# A nanobody against UPF0297 protein CW345_04575

The target is the bacterial UPF0297 protein CW345_04575.

Target sequence: MRASPEETRLFPVAELQPQPTAKEILRRVYEALEEKGYRAVDQIVGYLVSGDPAYITSHKEARLWIRKVERDELLEEIVRFYLENA

Starting nanobody, numbered sequentially along the chain: QVQLQESGGGSVQAGGSLTLSCAASGYTFSITAMGWFRQAPGKENEGVAAIQWFDGTTTYADSVKGRFTISRDNAKDTVYLRMNSLKPEDTAIYYCASGAYDLRTDKGEIYWGQGTQVTVSS

Modelled complex:
Amino acid sequence: MRASPEETRLFPVAELQPQPTAKEILRRVYEALEEKGYRAVDQIVGYLVSGDPAYITSHKEARLWIRKVERDELLEEIVRFYLENA
Amino acid sequence: QVQLQESGGGSVQAGGSLTLSCAASGYTFSITAMGWFRQAPGKENEGVAAIQWFDGTTTYADSVKGRFTISRDNAKDTVYLRMNSLKPEDTAIYYCASGAYDLRTDKGEIYWGQGTQVTVSS
């Protein structure tokens, strides 16, 4: 059945993809760091090596976004991507 | 919370063009994607176009591919739907929708605008 008649205009929308991926989280963090004038790769590496969230700006909630993925999960994503595309 | 406001609807002759706008406000840092859906009288709701917020990837319904273009203004949390070569069958109420991730509850949410009428005359 299309949208529920008794509810409202709410519809299932797979194209809107409301659950963020590790890739999306990393891009949000990268963008926020660049907007604040940091060298984003340096800050992300600092975070990955140290676990210190102070490396990640609070701008645009980037510090909250990065916490939605564990550091080891993010590292695994990066290593897998590099090896599959190297 | 994200609020969506559509604008730009109206009447146009077949073959004409219109551009719809959707401005997002509220906690827009949570937005993951935005898109357009439409519903004609007596028909099912149909996804038209969507854009992923952080990589710009676009998706289109086959019925509008090549005629409609979704784009965004990075500075204003606004998306546009440029509709060219309009046909009578494009007549519908067009709804803006936003996917968003609530960082406090760890839940994906979908927000909807009120809709804007597009009418294409023969």

Every structure and outcome here is a computed prediction, and none comes from an experiment.

## CDR3 and its neighbours

Q: Binder Tyr101 rests against target Gln19, Pro20 and Trp65, and binder Ile110 against target Leu16 and Pro18. What happens to predicted binding with Y101D and I110V?

A: It likely falls sharply, and the variant has no reliable placement on the target. Both swaps remove nonpolar surface, which may explain the loss, though their effects cannot be separated.

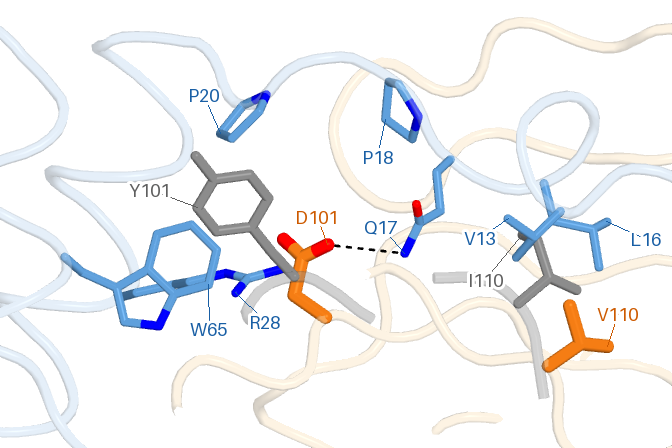
Y101D and I110V near target Leu16, Pro18, Pro20 and Trp65, with old side chains gray, new ones orange and target residues blue. The close-ups each come from a single predicted structure, whose polar contacts are dashed; some don't hold up in repeat predictions, and the text doesn't count them.

Q: Binder Thr32 hydrogen-bonds to the target backbone at Leu16 and Gln17 and touches target Glu24. Binder Leu103 nestles among target Glu61, Leu64, Trp65 and Lys68. In what direction, if any, would T32Q and L103Y move predicted binding?

A: Downward, with no dependable arrangement of the complex. Both replacements are larger, so either might crowd a close fit.

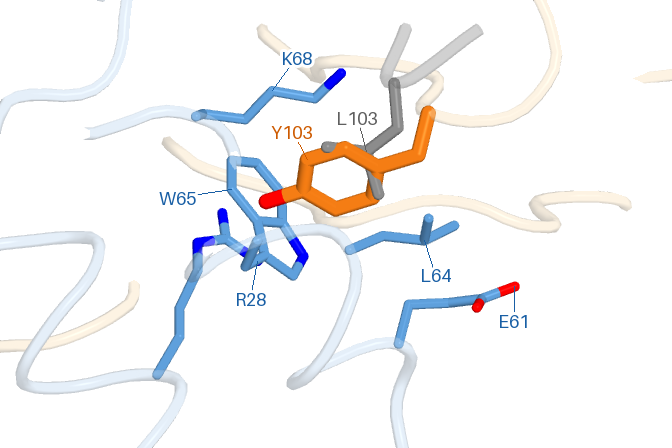
L103Y laid onto the earlier pose, near target Glu61, Leu64, Trp65 and Lys68.

Q: Binder Tyr101 covers target Pro20 and Trp65, while binder Gly108 grazes target Pro18. Is the variant with Y101S and G108Y predicted to bind more poorly than the current lead, the starting design?

A: Yes, more poorly, and its position is uncertain. A tyrosine at 108 apparently cannot replace the one at 101, or brings trouble of its own.

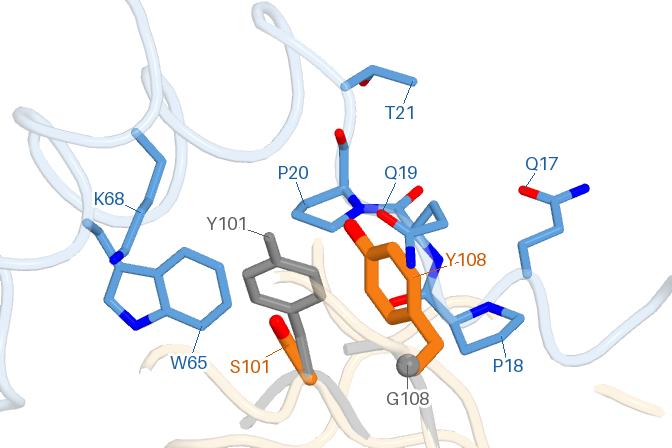
Y101S and G108Y laid onto the earlier pose, near target Pro18, Pro20 and Trp65.

## Around target Arg28 and Glu61

Q: Binder Ile31 makes a backbone hydrogen bond to target Arg28, and binder Phe54 leans on that same arginine. Do I31K and F54Y improve this binder in the prediction?

A: It appears not; binding worsens, and no trustworthy pose emerges. Lysine could be repelled by the arginine, or tyrosine's hydroxyl may fit badly.

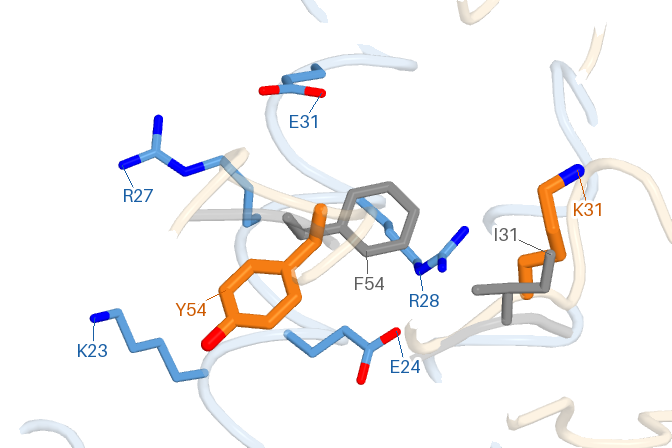
I31K and F54Y near target Glu24, Arg27 and Arg28.

Q: Binder Tyr101 and Leu103 both contact target Trp65. What happens to modelled binding with Y101R and L103H?

A: It likely goes down, and the variant cannot be placed with confidence. More polar side chains may be poor partners for the tryptophan and its nonpolar neighbours.

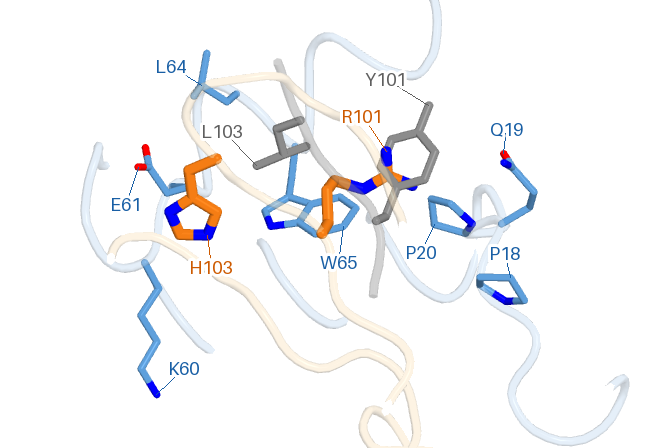
Y101R and L103H laid onto the earlier pose, near target Pro20, Leu64 and Trp65.

Q: Binder Phe54 lies against target Arg28. Which way, if at all, would F54E move predicted binding?

A: Downward, leaving the pose uncertain. Glutamate might seem a natural partner for arginine, but target Glu24 and Glu31 are also close. Nonpolar contact probably serves better here than negative charge.

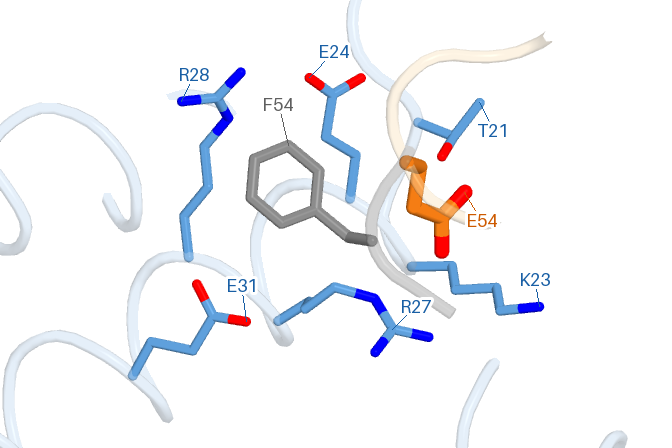
F54E near target Glu24, Arg27, Arg28 and Glu31.

Q: Binder Phe29 touches target Lys60 and Glu61, and its backbone hydrogen-bonds to target Arg28. Is the F29H variant expected to be a poorer binder than the current lead?

A: No, about equivalent, so the lead stands. Histidine keeps the backbone bond and the Lys60 contact but lets go of Glu61, suggesting that this last contact contributes little.

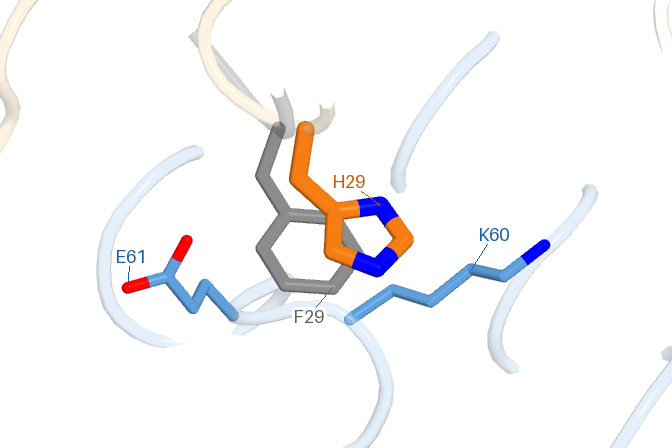
F29H near target Lys60 and Glu61.

Q: Binder Phe29 sits by target Lys60 and Glu61, and both it and binder Ile31 bond to target Arg28 through their backbones. Is predicted binding improved by F29W and I31S?

A: It appears not; little changes, and neither swap is kept. Those contacts all persist, and binder Phe37 gains one with target Phe11. Backbone bonds need no particular side chain, which may explain the tolerance.

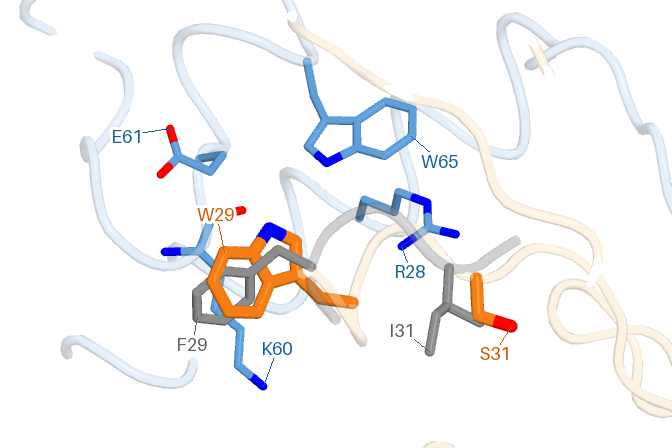
F29W and I31S near target Arg28, Lys60 and Glu61.

## The target stretch from Glu15 to Arg28

Q: Binder Gln52 hydrogen-bonds to the backbone of target Glu15, and binder Asp55 only brushes target Arg27. What happens to predicted binding with Q52R and D55E?

A: It likely goes up, and this variant becomes the current lead. Arg52 keeps the backbone bond, adds another to target Gln17 and forms a salt bridge with target Glu24. Glu55 forms one with target Lys23, despite lying near the like charge of Glu24. The longer side chains seem to reach complementary charges, though neither can be credited alone.

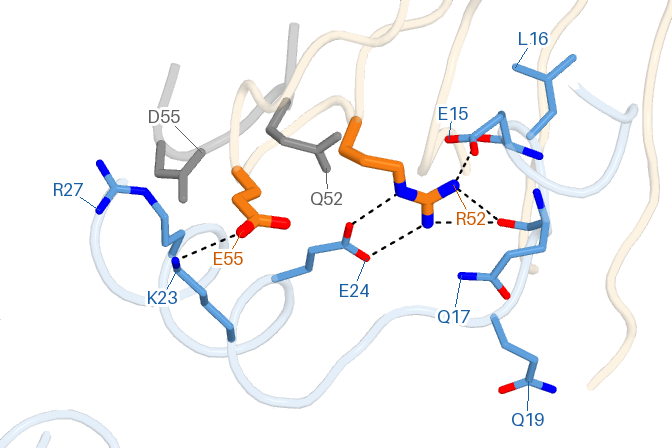
Q52R and D55E near target Glu15, Gln17, Lys23 and Glu24.

Q: In the current lead, binder Ile31 still bonds to target Arg28. Binder Tyr101 spans target Pro18, Gln19, Pro20, Trp65 and Lys68, hydrogen-bonding to the lysine. In what direction, if any, would I31E and Y101N move computed binding?

A: Steeply downward, with no reliable pose. Every replacement of Tyr101 so far accompanies a loss, which suggests that its ring matters, although each comes with a second swap.

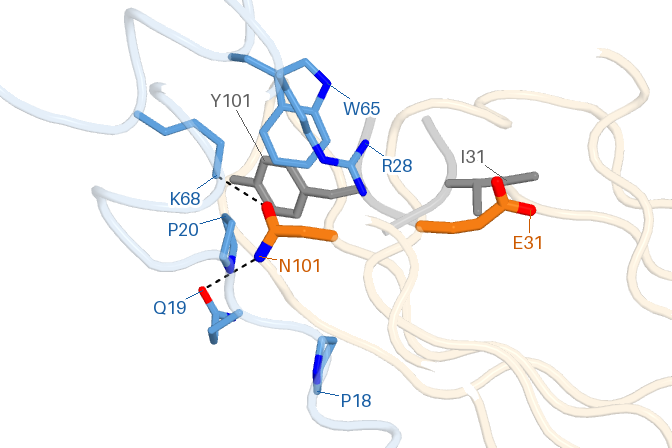
I31E and Y101N near target Pro20, Arg28, Trp65 and Lys68.

Q: Binder Ser98 has only a glancing contact with target Leu16. Is the S98R variant predicted to bind more poorly than the current lead?

A: Yes, more poorly. Arginine finds no lasting partner on the target, and binder Thr59 loses its hydrogen bond to target Glu15. The bulky side chain may disturb the binder's shape from the base of CDR3.

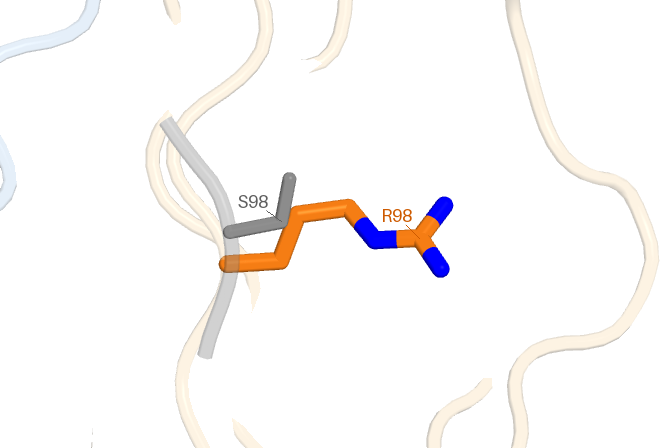
S98R, with no target residue close enough to be drawn.

Q: Binder Ser30 skims target Trp65, and binder Gly35 skims target Leu16. Do S30D and G35E improve predicted binding?

A: It appears not; binding worsens. Asp30 stays marginal, while Glu35 touches target Leu16 and bonds to its backbone. Some contacts form elsewhere, but binder Ala50 and Thr59 leave target Phe11, and Thr59 loses its bond to target Glu15. Burying an acid beside a leucine may cost more than it returns.

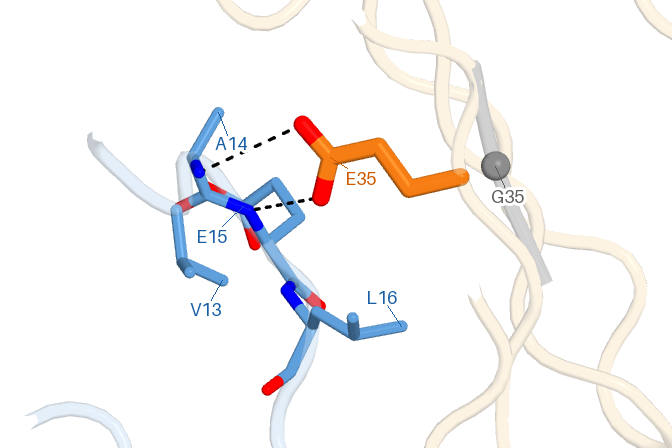
G35E near target Val13, Glu15 and Leu16, with the old binder laid onto the new pose.

Q: Binder Phe54 now lies across target Arg27, Arg28 and Glu31. What happens to modelled binding in the F54I variant?

A: It likely goes up, making this the current lead. Isoleucine keeps both arginines and gives up Glu31, while binder Glu55 gains contact with target Glu24 and binder Asp106 with target Lys68. A compact nonpolar group may fit the arginines' carbon chains better than a ring does.

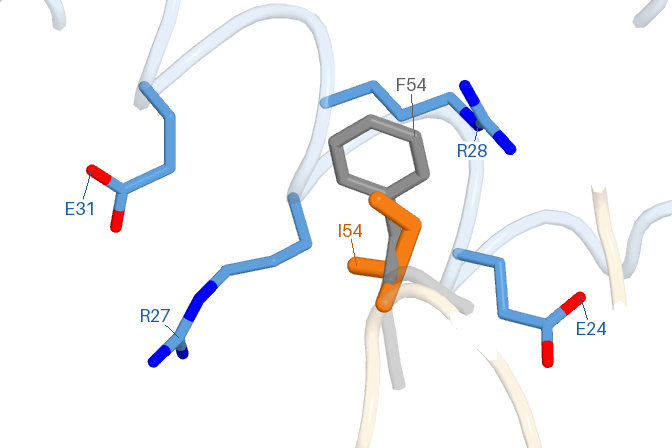
F54I near target Arg27, Arg28 and Glu31.

## The target stretch from Lys60 to Lys68

Q: Binder Phe29 has no consistent target contact in the current lead, and binder Asp106 forms a salt bridge with target Lys68. Which way, if at all, would F29N and D106E move predicted binding?

A: Upward, and both swaps join the current lead. Asn29 hydrogen-bonds to target Glu61 and the backbone of target Lys60, and its own backbone bonds to target Arg28. Glu106 preserves the salt bridge, though binder Leu103 loses its backbone bond to Lys68. The new polar network is a plausible cause, but glutamate's longer reach may also help.

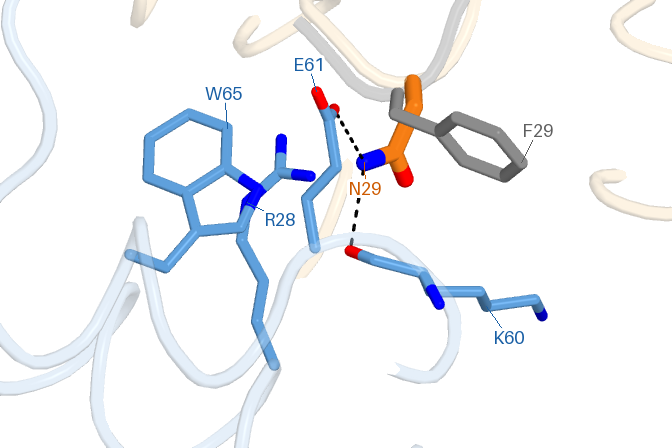
F29N near target Arg28, Lys60 and Glu61.

Q: Binder Arg52 pairs with target Glu24 and bonds to the target backbone at Glu15 and Gln17. Binder Leu103 contacts target Glu61, Leu64, Trp65 and Lys68. Is the variant with R52Q and L103V expected to be a poorer binder than the current lead?

A: Yes, a poorer binder. Gln52 retains only the Glu15 bond, while Val103 keeps all of leucine's partners. Binder Thr32 and Ile110 lose hold of target Pro18, although binder Tyr101 gains it and binder Arg104 pairs with target Glu61. The missing Glu24 salt bridge is a likely cause, but valine may also fill its site less well.

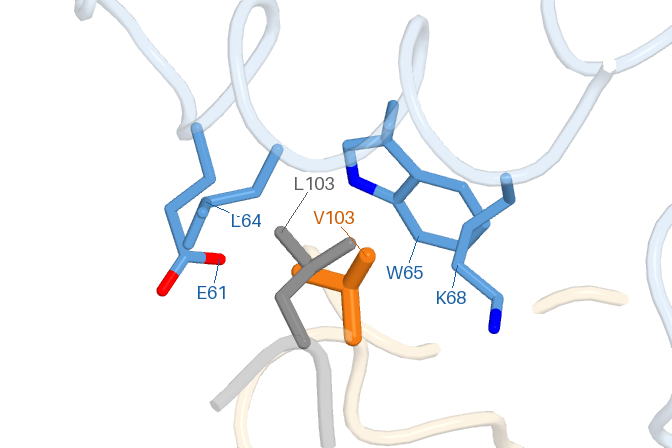
L103V near target Glu61, Leu64, Trp65 and Lys68.

Q: Binder Tyr27 touches and hydrogen-bonds to target Glu61, and binder Ile54 rests on target Arg27 and Arg28. Is this binder improved by Y27H and I54T in the prediction?

A: It appears not; binding worsens. His27 hardly reaches Glu61, and binder Ile110 slips off target Pro18. Thr54 still meets both arginines, with less nonpolar surface. Either the lost hydrogen bond or the more polar contact could be responsible.

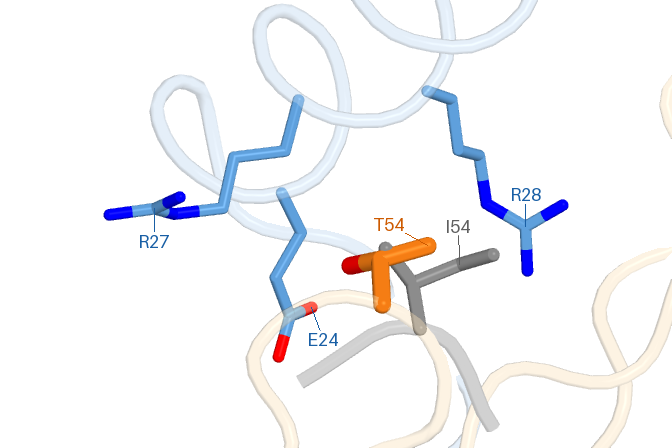
I54T near target Glu24, Arg27 and Arg28.

## Target Leu16 and its surroundings

Q: Binder Gly35 grazes target Leu16, and binder Glu55 lies along target Lys23 and Glu24, forming a salt bridge with the lysine. What happens to predicted binding with G35M and E55D?

A: It likely drops a long way. Met35 contacts Leu16, but binder Phe37 trades target Val13 for Thr8, hinting at crowding. The shorter Asp55 loses the salt bridge while remaining near the negative charge of Glu24. Both swaps may contribute.

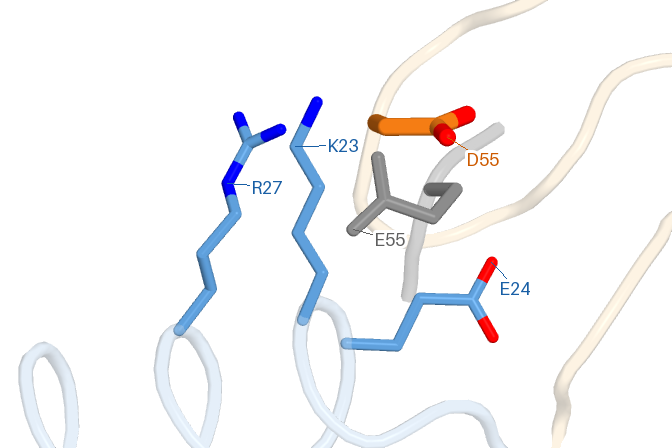
E55D near target Lys23, Glu24 and Arg27.

Q: Binder Ser30 lightly touches target Arg28 and Trp65, as binder Ala97 does target Leu16. In what direction, if any, would S30Y and A97D move computed binding?

A: Far downward. The pose shifts, with Asp97 against target Phe11, Pro12 and Val13. Tyr30 bonds to target Glu61, while binder Tyr27 and Asn29 lose their bonds to it. The new contacts seem to displace better ones, and the acid lands in unsuitably nonpolar surroundings.

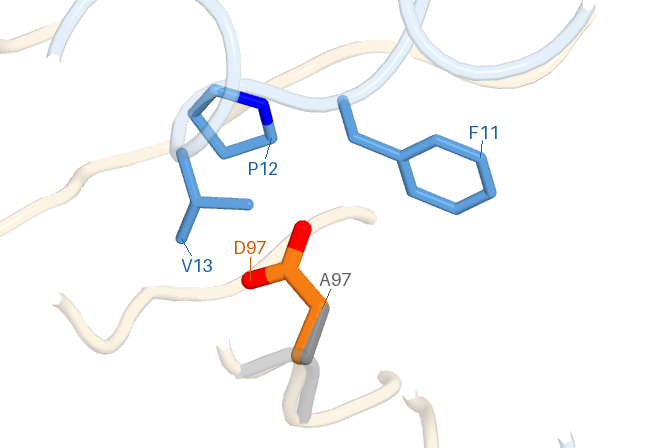
A97D near target Phe11, Pro12 and Val13, with the old binder laid onto the new pose.

Q: Binder Ala33 touches target Leu16. Binder Thr59 meets target Phe11 and Glu15, hydrogen-bonding to the glutamate. Is the variant with A33L and T59K predicted to bind more poorly than the current lead?

A: No, about equally, and the lead is unchanged. Leu33 extends to target Gln17, while Lys59 holds no stable contact. Binder Arg52, Leu103 and Arg104 gain polar links elsewhere, so gains and losses may cancel.

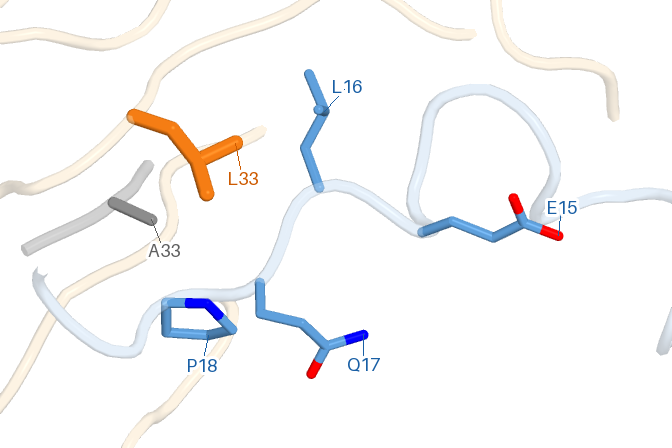
A33L near target Leu16, Gln17 and Pro18.

## What this target wants

The best design carries F29N, Q52R, F54I, D55E and D106E. It is predicted to bind far better than the starting nanobody, with moderate confidence in its interface.

Final sequence: QVQLQESGGGSVQAGGSLTLSCAASGYTNSITAMGWFRQAPGKENEGVAAIRWIEGTTTYADSVKGRFTISRDNAKDTVYLRMNSLKPEDTAIYYCASGAYDLRTEKGEIYWGQGTQVTVSS

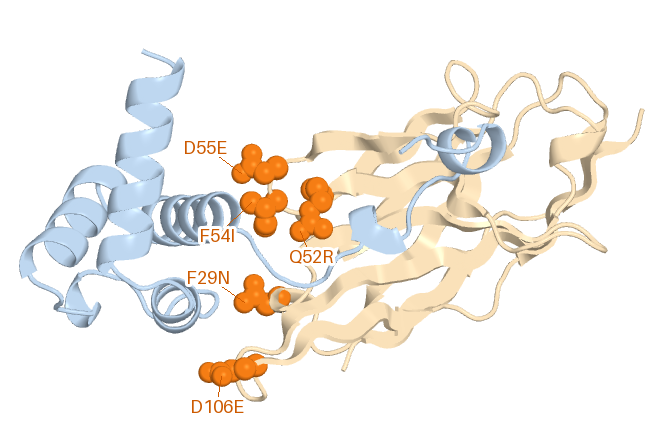
The final complex, with the target pale blue, the binder pale orange and side chains that differ from the start as orange spheres.

The predictions favor keeping binder Tyr101 and Leu103 around target Trp65, and nonpolar residues such as binder Phe37 and Ile110 over target Val13, Leu16 and Pro18. At binder position 54, isoleucine suits target Arg27 and Arg28 better than phenylalanine does, and glutamate fares worse than the ring.

They also favor long, complementary charges: binder Arg52 for target Glu24, binder Glu55 for target Lys23, and binder Glu106 for target Lys68. Binder Tyr27 and Asn29 supply hydrogen bonds to target Glu61.

The predictions discourage shortening the charged residues at binder positions 52 and 55, removing the ring at 101, and putting bulk or charge at 35, 97 and 98 near target Leu16. Most of this evidence comes from paired swaps; only the preferences at 54 and the penalty for arginine at 98 are isolated.